The target is 2-aminomuconate deaminase from Xanthomonadaceae.

Target sequence: MAERGIEVPGAPTPVGHYPHARRVGDLLYISGAGPRDAASNSVPGNVVDAGGNVIDHDITAQWHSVIGNIELVLTYCGLGWADVVDVTVFLTDYARDFTTYNALWAAQFPSIPDAPCRTTMEVSRLPGPIHIELKVIAQFPTGA

Starting binder sequence: MVKIVYVSSKNGSVYARLRDDKGRFISVYVEGDSVTVTTSIPSLTKENVEVERDGDYIIIRIKEKKGTYVVRKRLDKEPEDPEDYNVPN

Structure prediction before any mutation:
């Protein structure tokens, strides 16, 4: 029987009809995680003008927020970053943000043999006023 | 021991990210008079966090079982070396 979707207390409330994660066999599929902070419901580092337009952002703040949101899901499931096997990274402004993001990635995964597989791409838009989102797949330990 | 991972301020808001010695995180977001806390530490809530403005600085105090951790950030300044934020309580 397929396992039901996982809802993680304290992680940002989904903006649509999807769970935080779903387990299939030994794999955990984590829903795309953006930088929205659960407690404040805000995007860290964004600068918004009087008209409500985002006129500046802080990709480092967004990265750390995304990492925290994923950690909430991983920890809830009894996992950690060492169990992550594949990450797809979506940026909305590759030319501006790639170099900083790439350095942040290396700090998170300093050991190449232990790092997850990675795909990085630019997309036209992500849900909400965000500039980075991660899609993560993790694996439960064998015999667990 | 809590280590500061990243602290920034933009448009009068402060975002502080910390990590304990077990790898658990604490994020504090200060927006105007609002203070919100997101954390993977089950016993820690926003009641454990105090925020004070001291001139051009914002001071965030995080009270937990082993003591109080202090983040001191100069507003509207670029992110600083994380070791500049570790002020003894």
């Amino acid at each position: 029987m397929a396992e039901r979707g996982i809802e993680v207390p304290g992680a940002p409330t989904p903006v649509g009809h999807y769970p935080h994660a779903r387990r299939v066999g030994d794999l955990l599929y984590i829903s795309g995680a953006g930088p929205r902070d659960a407690a404040s419901n805000s995007v860290p580092g964004n600068v918004v003008d009087a008209g409500g337009n985002v006129i500046d952002h802080d990709i480092t703040a967004q990265w750390h927020s995304v990492i925290g949101n994923i950690e909430l899901v991983l920890t809830y499931c009894g996992l950690g970053w060492a169990d992550v096997v594949d990450v797809t990274v979506f940026l909305t402004d590759y030319a501006r943000d790639f170099t900083t993001y790439n350095a942040l990635w290396a700090a998170q995964f300093p050991s190449i043999p232990d790092a997850p597989c990675r795909t990085t791409m630019e997309v036209s838009r992500l849900p909400g006023p965000i500039h980075i989102e991660l899609k993560v797949i993790a694996q439960f330990p064998t015999g667990a | 021991m809590v280590k500061i991972v990243y602290v920034s301020s933009k448009n009068g808001s402060v975002y502080a990210r910390l990590r304990d010695d077990k790898g658990r995180f604490i994020s504090v977001y200060v927006e105007g008079d609002s203070v919100t806390v997101t954390t993977s530490i089950p016993s820690l809530t926003k009641e454990n966090v105090e925020v004070e403005r001291d001139g051009d600085y914002i001071i965030i105090r995080i009270k937990e079982k082993k003591g109080t951790y202090v983040v001191r950030k100069r507003l509207d300044k670029e992110p600083e070396d994380p070791e500049d934020y570790n002020v003894p309580n």

All structures and changes in binding described here are predictions, not measurements.

Given T38I, the candidate is expected to bind less well than the starting design, which serves as the baseline until something improves on it. Binder Thr38, on strand 4, hydrogen-bonds to Asp37 in a target loop. Isoleucine has no hydroxyl to offer, a plausible cause, although the candidate cannot be placed reliably on the target.

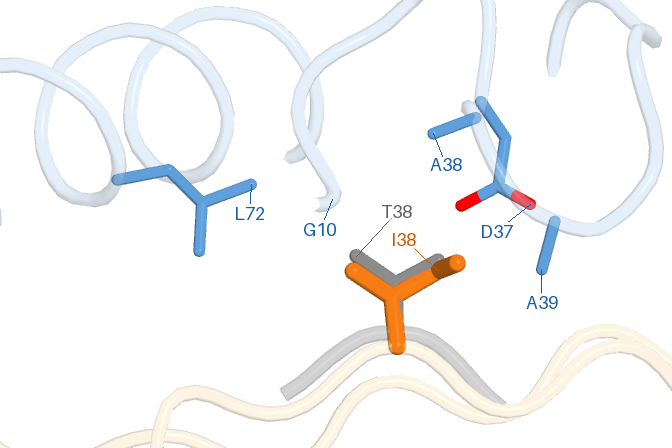
T38I overlaid on the baseline pose near target Asp37 and Ala39, with the old side chain gray, the new one orange and target residues blue. Dashes in these pictures mark polar contacts in a single prediction; the discussion ignores those that don't recur across predictions.

T38Q appears to impair predicted binding. Glutamine can form hydrogen bonds, but it may be too long to meet target Asp37 as threonine does. Its placement is uncertain, and Thr38 stays.

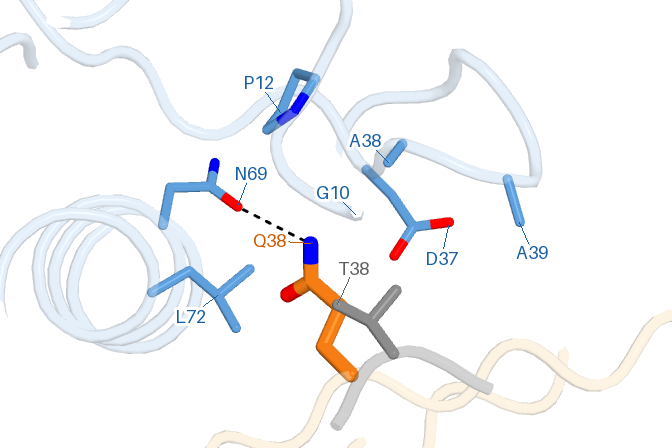
T38Q with target Asp37, Ala39 and Asn69.

With K10E+Y15V, the modelled interaction is undermined. Binder Lys10, in a loop, forms a salt bridge with target Asp56 and lies against Asp58, while Tyr15 on strand 2 rests on target Pro44 and Ala61. No dependable complex emerges. Glutamate may be repelled by the aspartates, valine may be too short to replace the ring, or both.

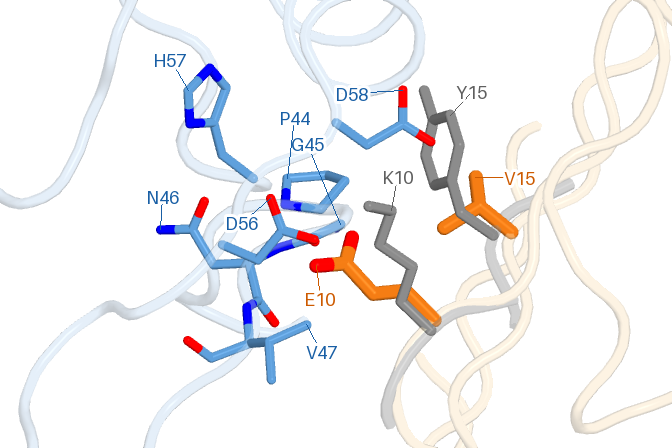
K10E+Y15V overlaid on the baseline pose near target Pro44, Asp56 and Asp58.

The predicted effect of K10R+R17N on binding is detrimental. Arginine preserves the charge at binder position 10, but asparagine at 17, on strand 2, cannot reproduce the salt bridge from Arg17 to target Glu71. With the binding geometry unresolved, neither substitution can be singled out.

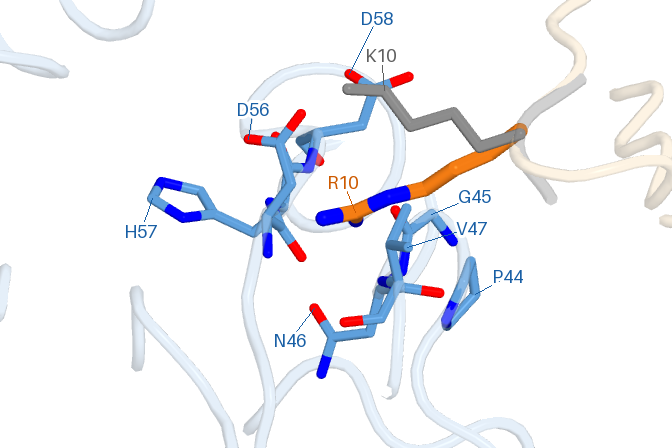
K10R overlaid on the baseline pose near target Val47, Asp56 and Asp58.

With S8G+F25I, the binder's computed hold on the target loosens. Binder Ser8 on strand 1 hydrogen-bonds to target Asp58, and Phe25 on strand 3 covers Gly68, Glu71 and Leu72 of a target helix. Losing either the hydroxyl or the flat ring could be costly, though the new arrangement is too uncertain to tell.

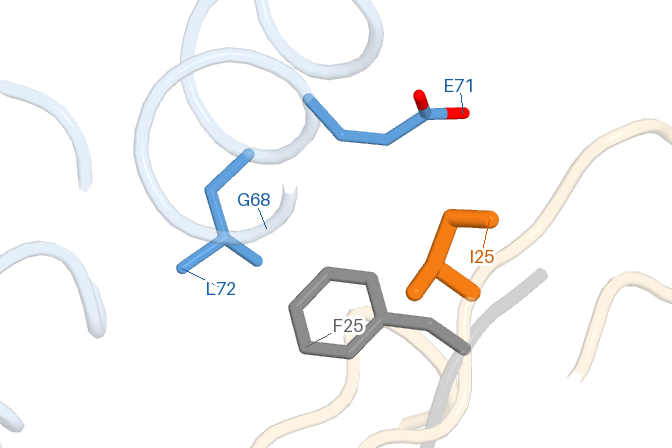
F25I with target Gly68, Glu71 and Leu72.

Given K10Y+F25Y, the candidate is expected to fall short of the baseline. It gives up the positive charge facing target Asp56 and adds a hydroxyl to the ring over target Gly68. Either might matter, and there is no trustworthy pose from which to judge.

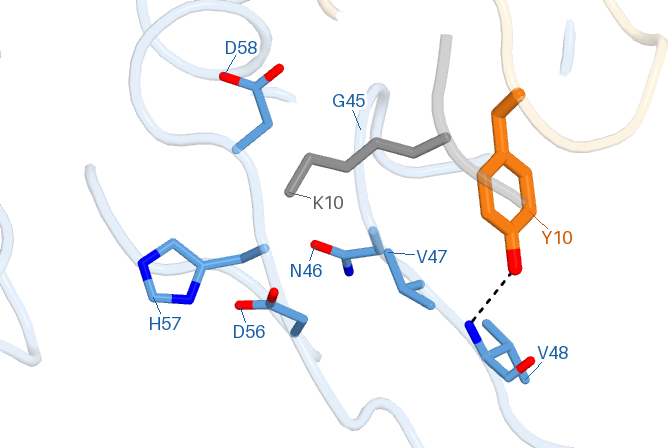
K10Y with target Val47, Asp56 and Asp58.

Y6H+F25H appears to weaken modelled binding. Binder Tyr6 on strand 1 hydrogen-bonds to target Asp58 and lies along Thr60, Ala61 and His64. Histidine's smaller, polar ring may cover the helix less well than either Tyr6 or Phe25, but its contacts cannot be assigned reliably. The starting design remains the baseline.

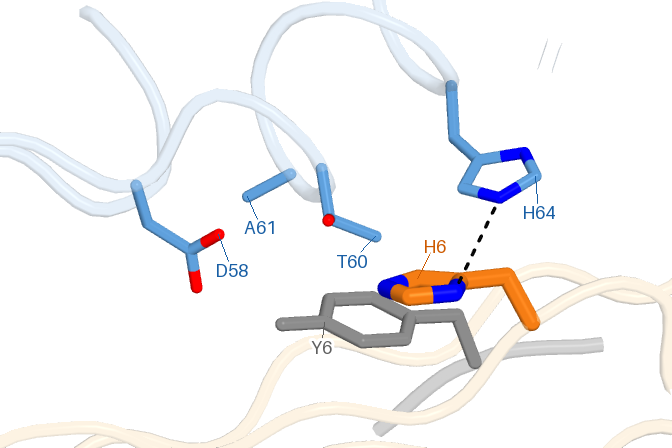
Y6H with target Asp58, Thr60, Ala61 and His64.

Due to R17F, the predicted interaction is greatly reinforced. Binder Arg17 touches target His64, hydrogen-bonds to its backbone and pairs with Glu71. Phenylalanine keeps only the packing against His64, while nearby binder Tyr15 gains contact with target Ser65 and a hydrogen bond to its backbone. A rigid ring probably seats strand 2 on the helix better than a flexible, charged chain, enough to outweigh a salt bridge. This candidate becomes the baseline.

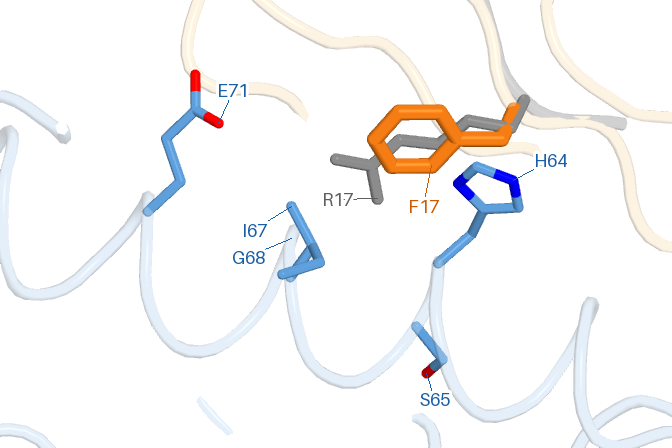
R17F with target His64, Ser65 and Glu71.

The computed effect of Y6A+F25H on binding is strongly detrimental. Alanine removes both the ring that meets the target helix and the hydroxyl that reaches target Asp58, and histidine makes binder position 25 more polar. Both may contribute, but no convincing docked arrangement is found.

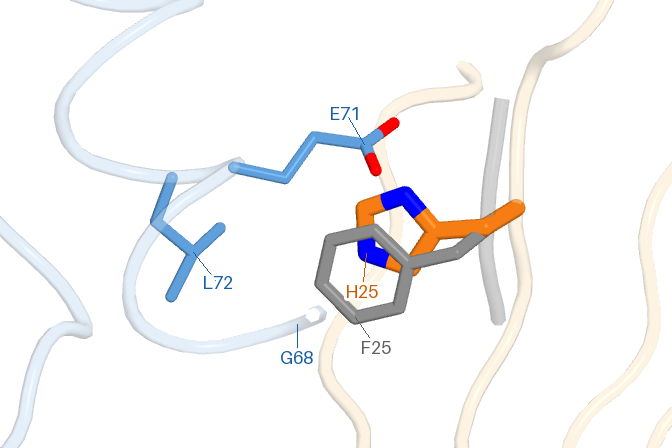
F25H overlaid on the baseline pose near target Gly68, Glu71 and Leu72.

With F25Y alone, the binder's predicted hold loosens sharply. The only addition is a hydroxyl on the ring that sits against target Gly68, Glu71 and Leu72. That patch may lack room or a hydrogen-bond partner for it, an inference the uncertain pose cannot confirm. Phe25 stays.

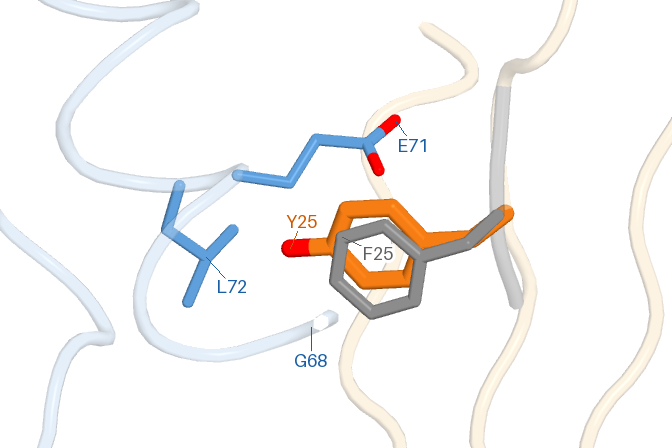
F25Y overlaid on the baseline pose near target Gly68, Glu71 and Leu72.

Given T36S+S40A, the candidate is expected to surpass the baseline in binding. In the baseline, binder Thr36 on strand 4 hydrogen-bonds to target Asp37 and touches Ala39. Serine instead lies against target Ala39 and Ser40, and binder Thr38 gains a hydrogen bond to the backbone of target Ala39. The binder's own residue 40, in a loop, only grazes the target before and after. A smaller residue at 36 may let the strand settle against the target loop, but the substitutions are not tested separately. Both are carried forward.

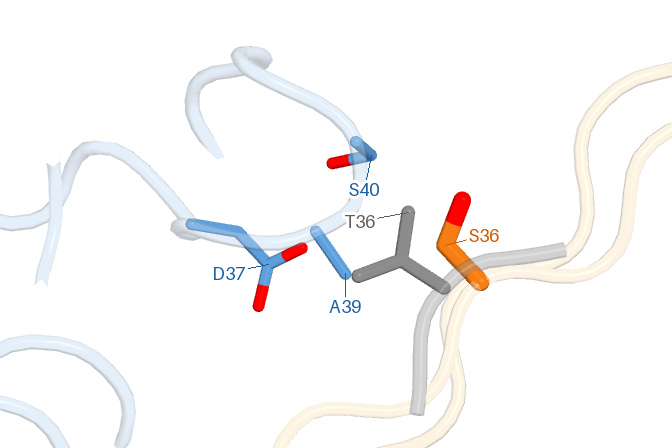
T36S with target Asp37, Ala39 and Ser40.

Y6V+K10I appears to impair computed binding. Binder Val6 still reaches target His64 but loses tyrosine's contacts with Asp58, Thr60 and Ala61. Ile10 occupies much the same target surface as lysine, without the salt bridge to Asp56. Binder Tyr29 also trades its contacts with target Ser40 and Ser42 for a hydrogen bond to the Gly45 backbone. Nonpolar side chains seem a poor match for the target's aspartates, and the pair is dropped.

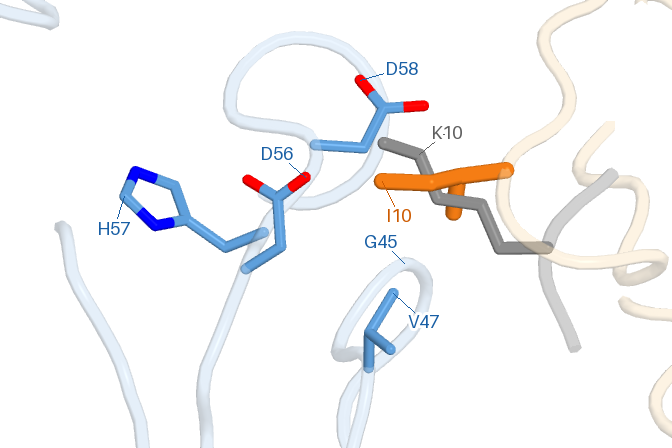
K10I with target Gly45, Val47, Asp56 and Asp58.

Due to N11Y+T38W, the predicted interaction is undermined. Tyrosine at binder loop position 11 touches target Val47, as asparagine does. Trp38 leans on target Asp37 and Ser65 but forfeits threonine's hydrogen bonds, and binder Ser36 loses contact with target Ala39 and Ser40. The bulky ring may push strand 4 away, although Tyr11 could share responsibility. Neither is kept.

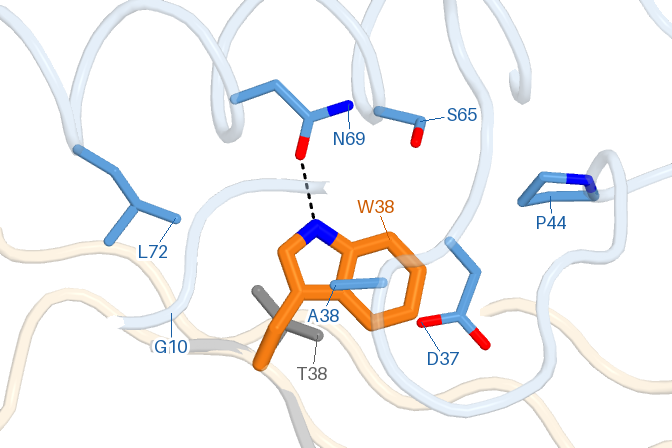
T38W with target Asp37, Ser65 and Asn69.

The modelled effect of S36I on binding is unfavorable. Isoleucine still meets target Ala39 and Ser40, but binder Tyr29 loses contact with that serine, and binder Thr38 loses its hydrogen bond to the Ala39 backbone. The larger, branched side chain probably crowds this loop at its neighbors' expense, so Ser36 stays.

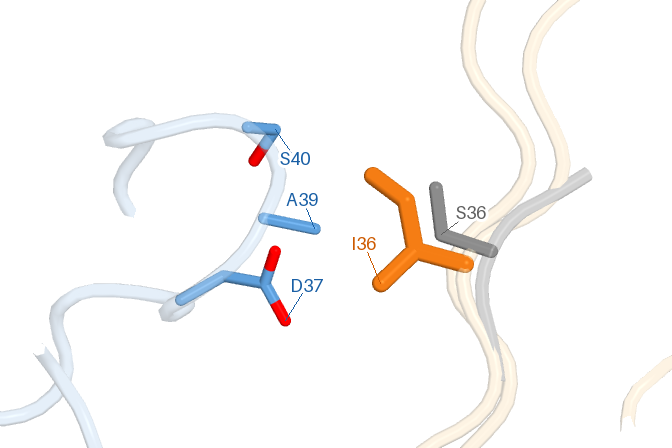
S36I with target Asp37, Ala39 and Ser40.

With I4L+N11G, the binder's predicted hold tightens. Binder position 4 on strand 1 makes no consistent target contact with either side chain, and Gly11 only brushes target Asn46 and Val47, where Asn11 rests on Val47. The gains appear at binder Lys10, which now presses against target Asp56 and His57 and hydrogen-bonds to the His57 backbone. Glycine may free the loop to position the lysine, though an indirect effect of Leu4 cannot be excluded. Both enter the baseline.

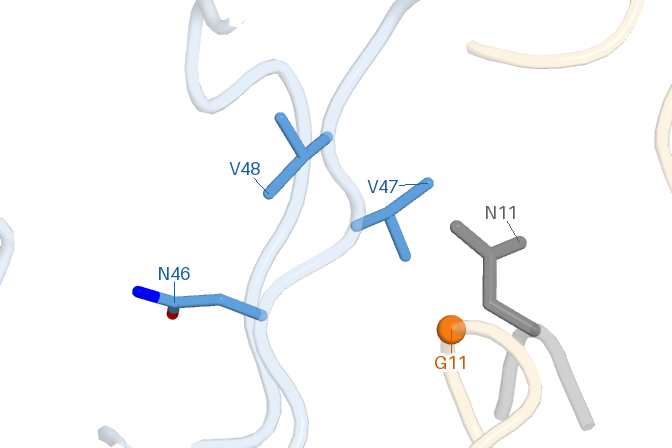
N11G with target Asn46, Val47 and Val48.

Given E31Q+V37E, the candidate is expected to fall far short of the baseline. Binder positions 31 on strand 3 and 37 on strand 4 have little or no target contact either way, so their own contacts do not explain the drop. Farther off, binder Lys10 loses its packing against target Asp56, His57 and Asp58, while binder Val5 and Tyr15 find new partners. This suggests the binder shifts on the target. The pair is not kept.

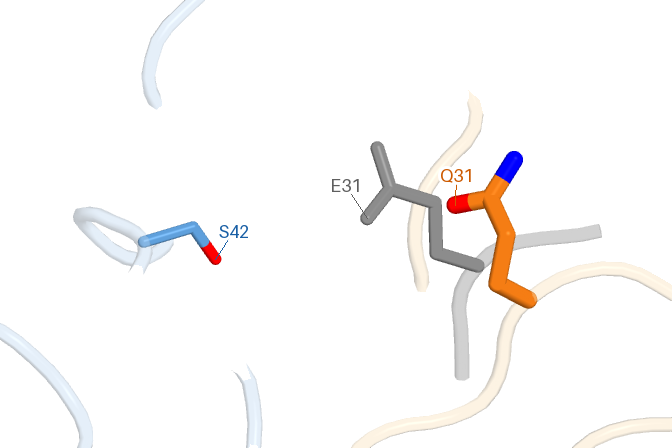
E31Q with target Ser42.

The best design overall carries I4L+N11G+R17F+T36S+S40A. It is predicted to bind far better than the starting design, and its interface is modelled with confidence.

Final binder sequence: MVKLVYVSSKGGSVYAFLRDDKGRFISVYVEGDSVSVTTAIPSLTKENVEVERDGDYIIIRIKEKKGTYVVRKRLDKEPEDPEDYNVPN

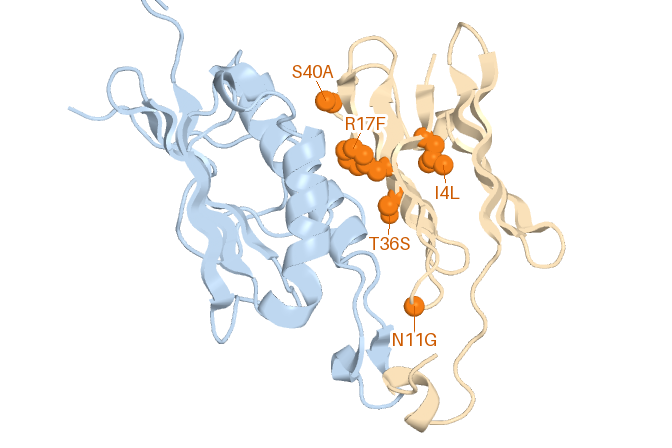
The final complex, with the target pale blue, the binder pale orange and side chains that differ from the start as orange spheres.

The predictions favor a binder that lays aromatic side chains along the target helix: Tyr6 over target Thr60, Ala61 and His64, Tyr15 over Ala61 and Ser65, Phe17 against His64, and Phe25 over Gly68, Glu71 and Leu72. The clearest evidence concerns the phenylalanines, which are strongly preferred to arginine at 17 and to tyrosine at 25. Binder Arg19 supplies a salt bridge to target Glu71, and binder Tyr29 covers target Ser40, Ser42 and Pro44, though neither is varied here.

At the target's acidic loop, the favored arrangement has binder Lys10 paired with Asp56, and the hydroxyls of binder Tyr6 and Ser8 bonded to Asp58, possibly helped by glycine at binder position 11. Against the target loop from Asp37 to Ser40, small hydroxyl-bearing residues fare best, namely binder Ser36 and Thr38. The predictions argue against larger side chains at those positions and, on evidence from paired substitutions only, against replacing Lys10, shrinking Tyr6 or Tyr15, or introducing E31Q+V37E.